How does a small helical protein hold a surface where greasy side chains lie beside charged groups and exposed backbone? That was the problem posed by the strands and loops of this site on 5-hydroxyisourate hydrolase. Every structure here was modeled, so take each effect on binding as a prediction rather than a measurement.

The target sequence was: MDGLPDEGGGRPQVANSSEGHHTSLSVHALNVLTGLPATGLGVHLSQLRDSNQAWMELMTSATSTDGRMDRSPLASLQLESGTYKLRFATGEYWQQQGLSSFYPYVEVVFTITKAERKVHVPLLLSPYSYATYRGS

The starting minibinder, 89 residues long, was: QSLFERAVEELEKNAASPEMFGAALAVLLMIKLFFSQPVTDEQIERAEKAFANVFDREAPDFPDDAETFERLKKYVLKVFREYAARARQ

Modelled complex:
């Protein structure tokens, strides 16, 4: 039972403990008014902590000139199964272009399961609408 | 049956996956919203180019079904032009 002596002070290391959760996440944001990538869009990734239902911040960044984030900091994250949230700073994005947006920000909450090796989250964005879907 | 309803049925029938259907449907909805208000010929020209570019930027998401996605793009842009024709009348 809990009578294993090593666990009183020790680490119970499994050699392959980091191996089972290798899901990559990619994001692609497009500006529908221009048909071009949404460049410089602030993005915040969080994971839901089961113990207290609070969001744990994993990363804050911005989209590159191609509207993506799958190249640098996202590529280094090997995400486990769980519930995640992407928060897009869409209000600031439009304000920097001299436009008002109905949306101060957009949040997309989604799950990653053990069956998934890739999860892609596209965002089509205008000042008065947005659309997302499960990408391929 | 409305233009929008026929277009949704055609996308659902011809998409290679739910993801592809979702991508094309999202553009179709934004087209419908665009034409829910008066628009000038100049605005229509700019919007058609913008919607076409959206498809071109999404195409890499469907590398195994590129031909199908191109057909959906052409169809959705045909629907755009039908909305434009109605708006000019």
């Amino acid at each position: 039972m809990d009578g294993l002596p090593d666990e009183g002070g020790g680490r119970p290391q499994v050699a392959n403990s980091s191996e089972g959760h290798h899901t990559s996440l990619s994001v692609h944001a497009l500006n529908v008014l221009t048909g071009l990538p949404a460049t410089g869009l602030g993005v915040h990734l969080s994971q839901l902590r089961d113990s207290n239902q609070a969001w744990m911040e994993l990363m804050t960044s911005a989209t590159s000139t191609d509207g993506r984030m799958d190249r640098s900091p996202l590529a280094s994250l090997q995400l486990e199964s769980g519930t995640y949230k992407l928060r897009f700073a869409t209000g600031e994005y439009w304000q920097q272009q001299g436009l008002s947006s109905f949306y101060p920000y957009v949040e997309v909450v989604f799950t990653i399961t053990k069956a998934e090796r890739k999860v892609h989250v596209p965002l089509l964005l205008s000042p008065y609408s947005y659309a997302t879907y499960r990408g391929s | 049956q409305s233009l929008f309803e026929r277009a949704v049925e055609e996308l659902e029938k011809n998409a290679a996956s739910p993801e592809m259907f979702g991508a094309a449907l999202a553009v179709l909805l934004m087209i419908k919203l665009f034409f829910s208000q008066p628009v000038t010929d100049e605005q229509i020209e700019r919007a058609e180019k913008a919607f076409a570019n959206v498809f071109d930027r999404e195409a890499p998401d469907f590398p195994d079904d590129a031909e199908t996605f191109e057909r959906l793009k052409k169809y959705v842009l045909k629907v755009f032009r039908e909305y434009a024709a109605r708006a000019r009348q």

Mutations always refer to the binder, and the residues they contact to the target. Each variant was built from and compared with the best design so far, the parent sequence.

We begin on helix 3 with Phe51Lys/Asp61Phe. Phe51 rested against Val32, and Asp61 made a backbone hydrogen bond to Ser136. The variant's predicted grip was far looser than before. No reliable binding arrangement emerged; a charge beside valine or bulk at position 61 could have been responsible.

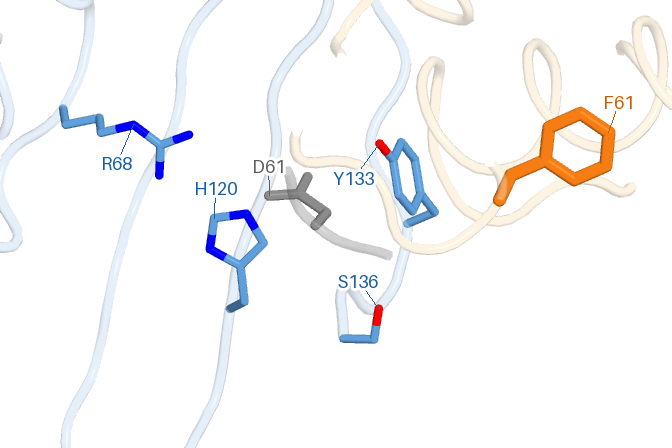
Asp61Phe is overlaid on the parent's pose near Arg68, His120 and Ser136, with the old side chain gray, the new one orange and target residues blue. These views use one predicted model apiece and draw its polar contacts as dashes; the description keeps to bonds found in a majority of the models.

In Val27Ala/Arg57Ile, Val27 had grazed Leu124, while Arg57 lay against Leu30 and Pro37. The direction of computed binding was sharply downward. The binder could not be placed with confidence, leaving the cause unresolved.

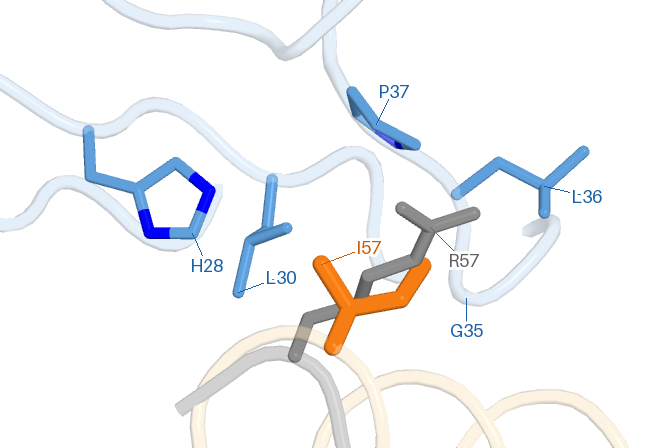
Arg57Ile is superimposed on the parent's pose beside target Leu30 and Pro37.

Arg57His changed only that neighbor of Leu30 and Pro37. The model indicated improved binding. Histidine kept both partners, perhaps because a compact, largely neutral ring suited this nonpolar patch. This became the parent sequence.

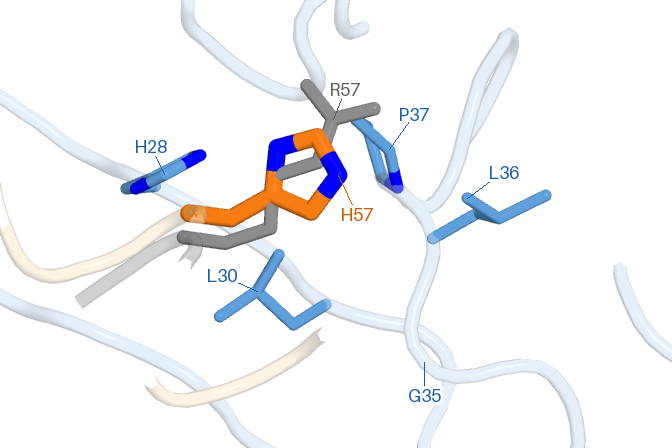
Arg57His is shown with target His28, Leu30 and Pro37.

Asp61Pro replaced a residue that now formed a salt bridge with Arg68 and hydrogen bonds to His120 and, through its backbone, Ser136. It was expected to lower affinity greatly. No dependable complex resulted. Proline lacks both the carboxylate and a backbone amide hydrogen, and may also have distorted the helix.

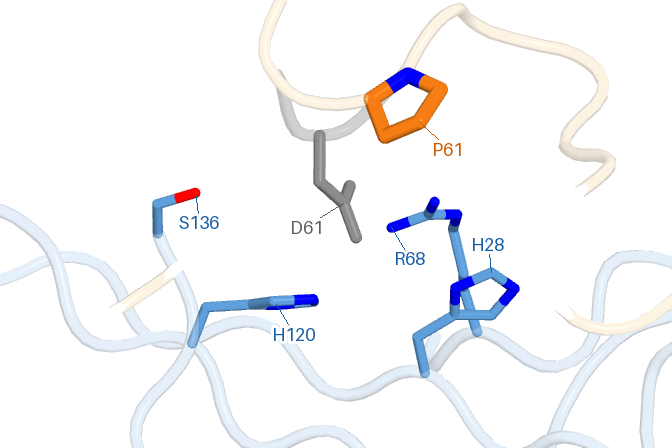
Asp61Pro is laid onto the parent's pose near target Arg68, His120 and Ser136.

Glu19Leu/Phe51Trp altered the ring against Val32 and a helix 2 glutamate that paired with Arg134 and touched Gly135 and Ser136. The short version was likely much worse binding. Placement was uncertain, and this pair alone could not apportion the blame.

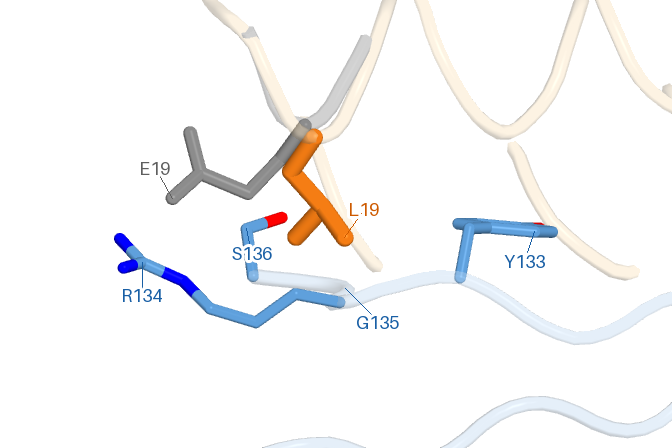
Glu19Leu is overlaid on the parent's pose beside target Tyr133 through Ser136.

Glu19Leu alone changed the partner of Arg134 while leaving binder Phe51 in place. Its modeled hold was much looser than the parent's. Leucine still touched Arg134 and Ser136 but made no salt bridge, suggesting that packing could not substitute for charge pairing.

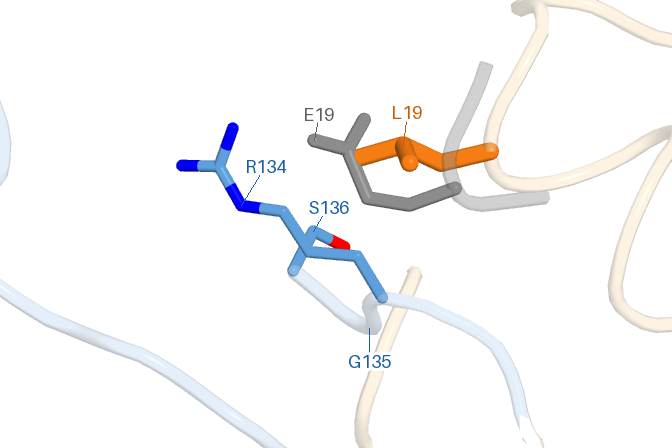
Glu19Leu appears with target Arg134, Gly135 and Ser136.

Glu58Leu replaced a helix 3 residue that leaned on Leu30 and hydrogen-bonded to Tyr133. Predicted binding moved strongly upward. Leucine kept the Leu30 contact and gave up the hydrogen bond, which probably had not repaid the cost of stripping water from a carboxylate in greasy surroundings. The mutation joined Arg57His in the parent sequence.

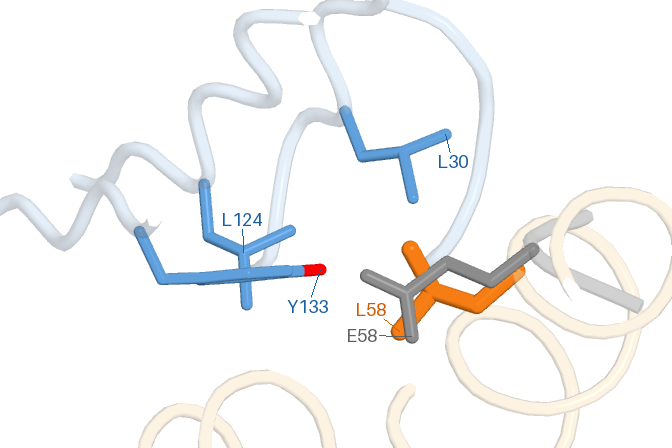
Glu58Leu is shown among target Leu30, Leu124 and Tyr133.

Asp61Glu lengthened the acid that engaged Arg68, His120 and Ser136. The model returned essentially unaltered binding. Glutamate lost the Arg68 salt bridge but lay against His120 and Tyr133 and hydrogen-bonded to Tyr133 and Ser136, apparently an even trade. The parent sequence kept aspartate.

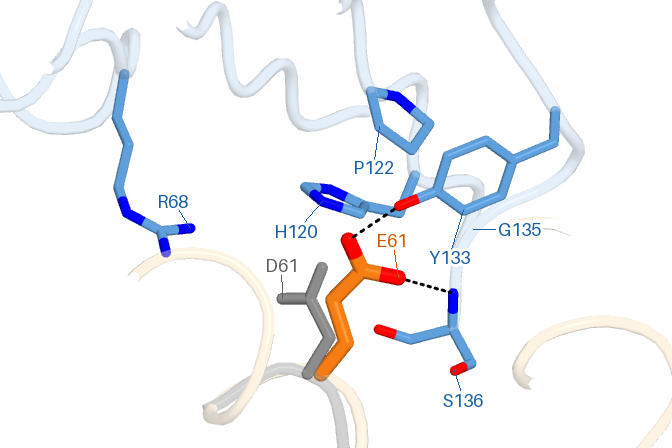
Asp61Glu appears with target Arg68, His120, Tyr133 and Ser136.

Glu19Tyr/Ala23Tyr put rings where Glu19 had paired with Arg134 and Ala23 had met Tyr133. Affinity was expected to fall steeply. There was no trustworthy geometry to inspect, though lost charge and crowding were both plausible causes.

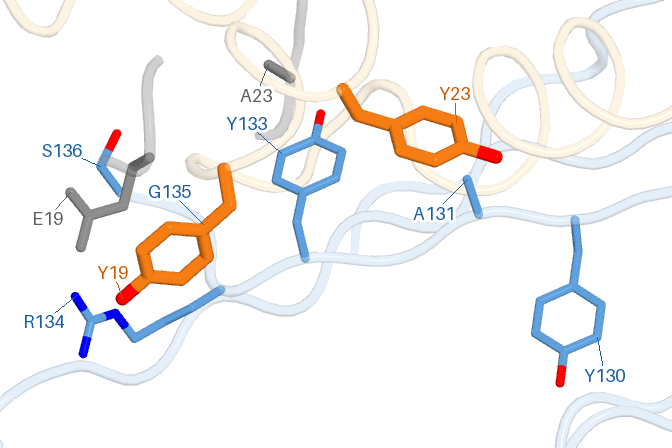
Glu19Tyr/Ala23Tyr is superimposed on the parent's pose near target Tyr133 and Arg134.

Glu19Asp shortened the acid beside Arg134, Gly135 and Ser136 by one carbon. In brief, predicted binding was far worse. Aspartate retained the salt bridge and touched Gly135 and Ser136, so the contacts hardly explained the size of the loss. Glutamate's reach, which let it also lie along Arg134, may have mattered alongside its charge.

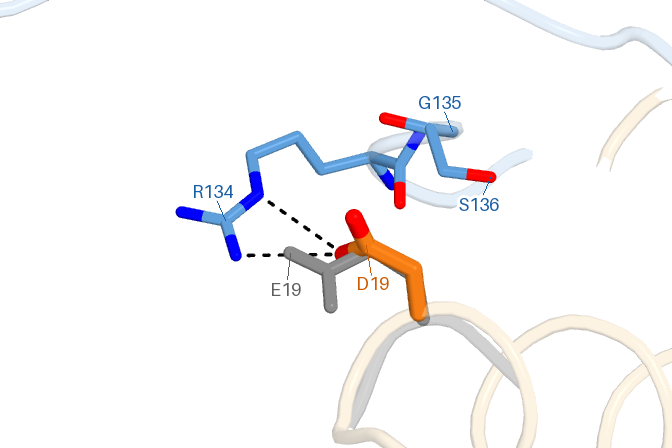
Glu19Asp is drawn beside target Arg134, Gly135 and Ser136.

Phe51His/Leu58Phe changed the side chains resting on Val32 and Leu30, respectively. The computed grip was far weaker than before. The binder found no convincing position; greater polarity at 51 or greater bulk at 58 might have accounted for that.

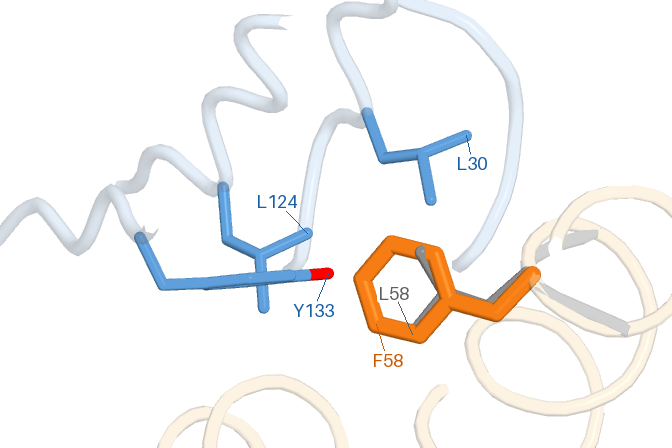
Leu58Phe is laid onto the parent's pose among target Leu30, Leu124 and Tyr133.

Met30Gln/His57Arg replaced the helix 2 methionine nestled among Leu124, Ser129, Tyr130 and Ala131, and the histidine against Leu30 and Pro37. Modeled binding went steeply downward. Glutamine exchanged that packing for a hydrogen bond to Ser129, while arginine kept histidine's partners. Binder Leu33 gained Tyr128, and binder Val54 lost Gly35. Lost nonpolar packing probably hurt, but arginine had already fared worse than histidine, so both mutations may have contributed.

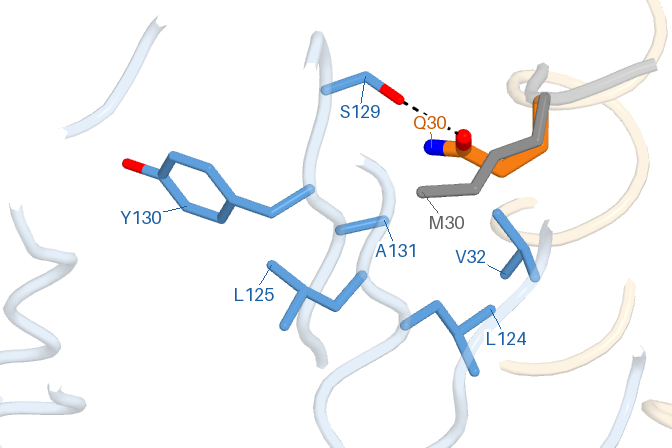
Met30Gln is shown with target Leu124, Ser129, Tyr130 and Ala131.

His57Phe/Leu58Ile altered two neighbors on target Leu30, the first also touching Pro37. The model reported severely impaired binding. Phenylalanine reached His28, Ala29, Leu30 and Leu124 but left Pro37, and isoleucine shifted to Tyr133. Contacts of binder Glu19 and Val54 changed too, suggesting that the new shapes disturbed the overall fit.

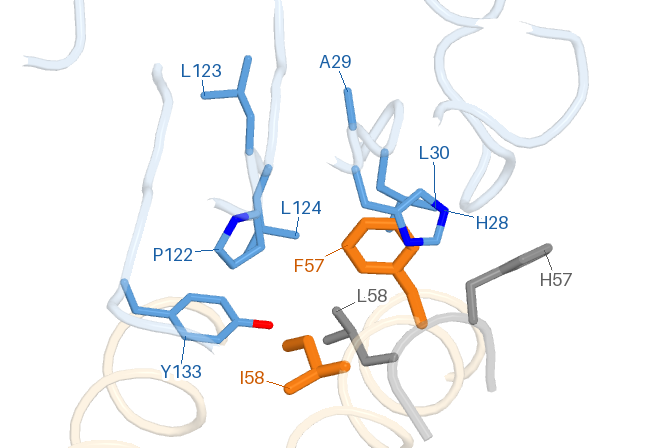
His57Phe/Leu58Ile appears with target His28, Leu30, Leu124 and Tyr133.

Ala23Phe/Ala50Ser replaced alanines that sat against Tyr133 and Thr34, respectively. The pair was expected to reduce affinity substantially. Phenylalanine touched Leu124 and Tyr133, and serine hydrogen-bonded to the backbone of target Leu33 and Thr34. However, binder Ala26 lost Tyr133 and binder Val54 lost Gly35, as though added bulk had propped the surfaces apart.

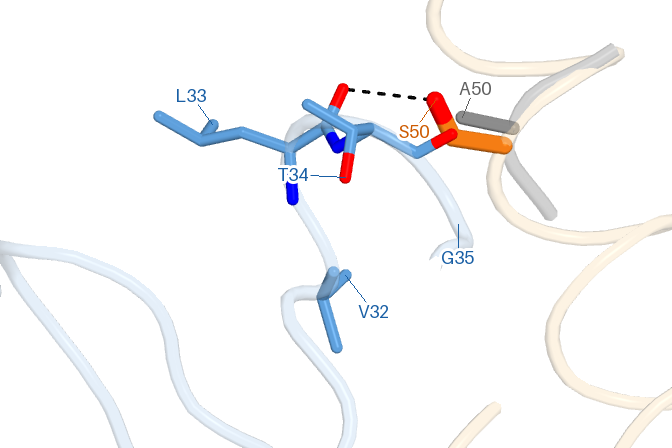
Ala50Ser is drawn beside target Leu33 and Thr34.

Asp61Leu/Phe62Val changed the partner of Arg68, His120 and Ser136, plus a loop residue that brushed Ser136. The upshot was likely much poorer binding. Leucine lay against His120 and Pro122 without the polar bonds, and valine made no lasting contact. Binder Glu19 also lost its Arg134 salt bridge, so the disruption seemed to spread along the target's tail.

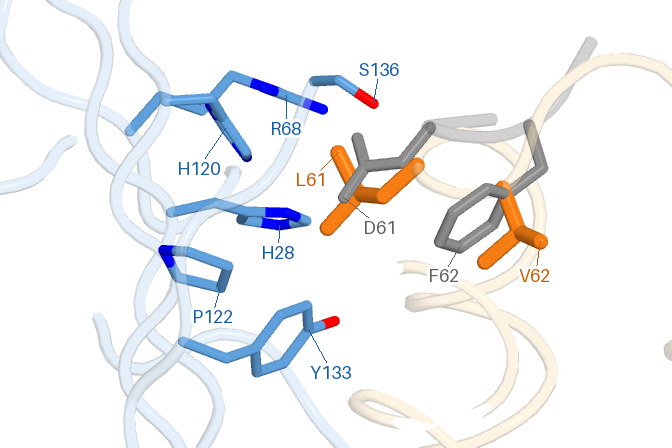
Asp61Leu/Phe62Val is shown with target Arg68, His120, Pro122 and Ser136.

Leu29Gln/Leu33Ala replaced two helix 2 leucines, the first without a persistent contact and the second just skimming Ser129. The predicted grip was tighter than before. Glutamine only grazed Ala131, and alanine Tyr128 and Ser129. Elsewhere, binder Met30 gained Leu125 and binder Val54 gained Val32, although Asp61 lost its hydrogen bond to His120. Changing the rim may have let the center settle closer, though neither mutation was tested alone. Both were kept.

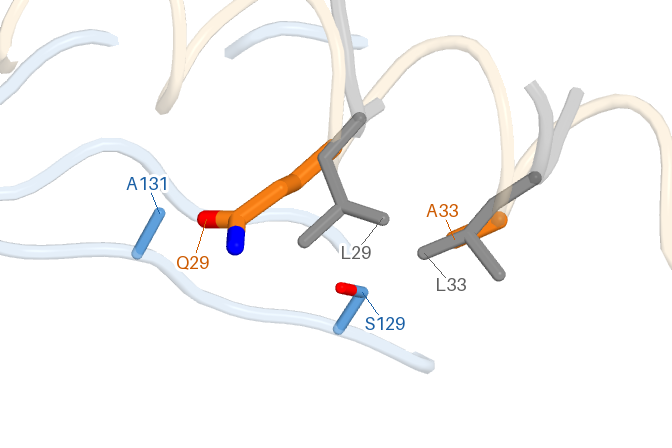
Leu29Gln/Leu33Ala appears beside target Ser129 and Ala131.

The best design overall therefore carried Leu29Gln/Leu33Ala/Arg57His/Glu58Leu. Its interface was modeled with confidence, and its predicted binding was far better than the start's.

Its sequence was: QSLFERAVEELEKNAASPEMFGAALAVLQMIKAFFSQPVTDEQIERAEKAFANVFDHLAPDFPDDAETFERLKKYVLKVFREYAARARQ

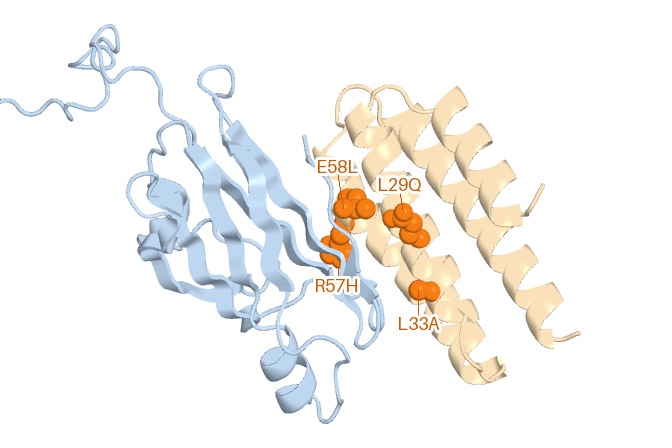
The whole final complex shows the target in pale blue and the binder in pale orange, with side chains that differ from the start as orange spheres.

So what did this target want? The predictions favored a nonpolar center, with binder Met30 spanning Val32, Leu124, Leu125 and Ser129 through Ala131, binder Phe51 and Val54 against Val32, and binder Leu58 against Leu30. Beside these, they preferred histidine to arginine at 57, over Leu30 and Pro37. Alanines at 23, 26 and 50 appeared to allow close approach to Tyr133 and Thr34.

At the polar edge, they favored glutamate specifically at 19, facing Arg134, and accepted either acid at 61, near Ser136. They argued against shortening or neutralizing Glu19, an acid at 58, and proline at 61. Less directly, since the evidence came from paired mutations, they also discouraged polar replacements at 30 and 51, greasy ones at 61, and large rings at 23, 57 and 58.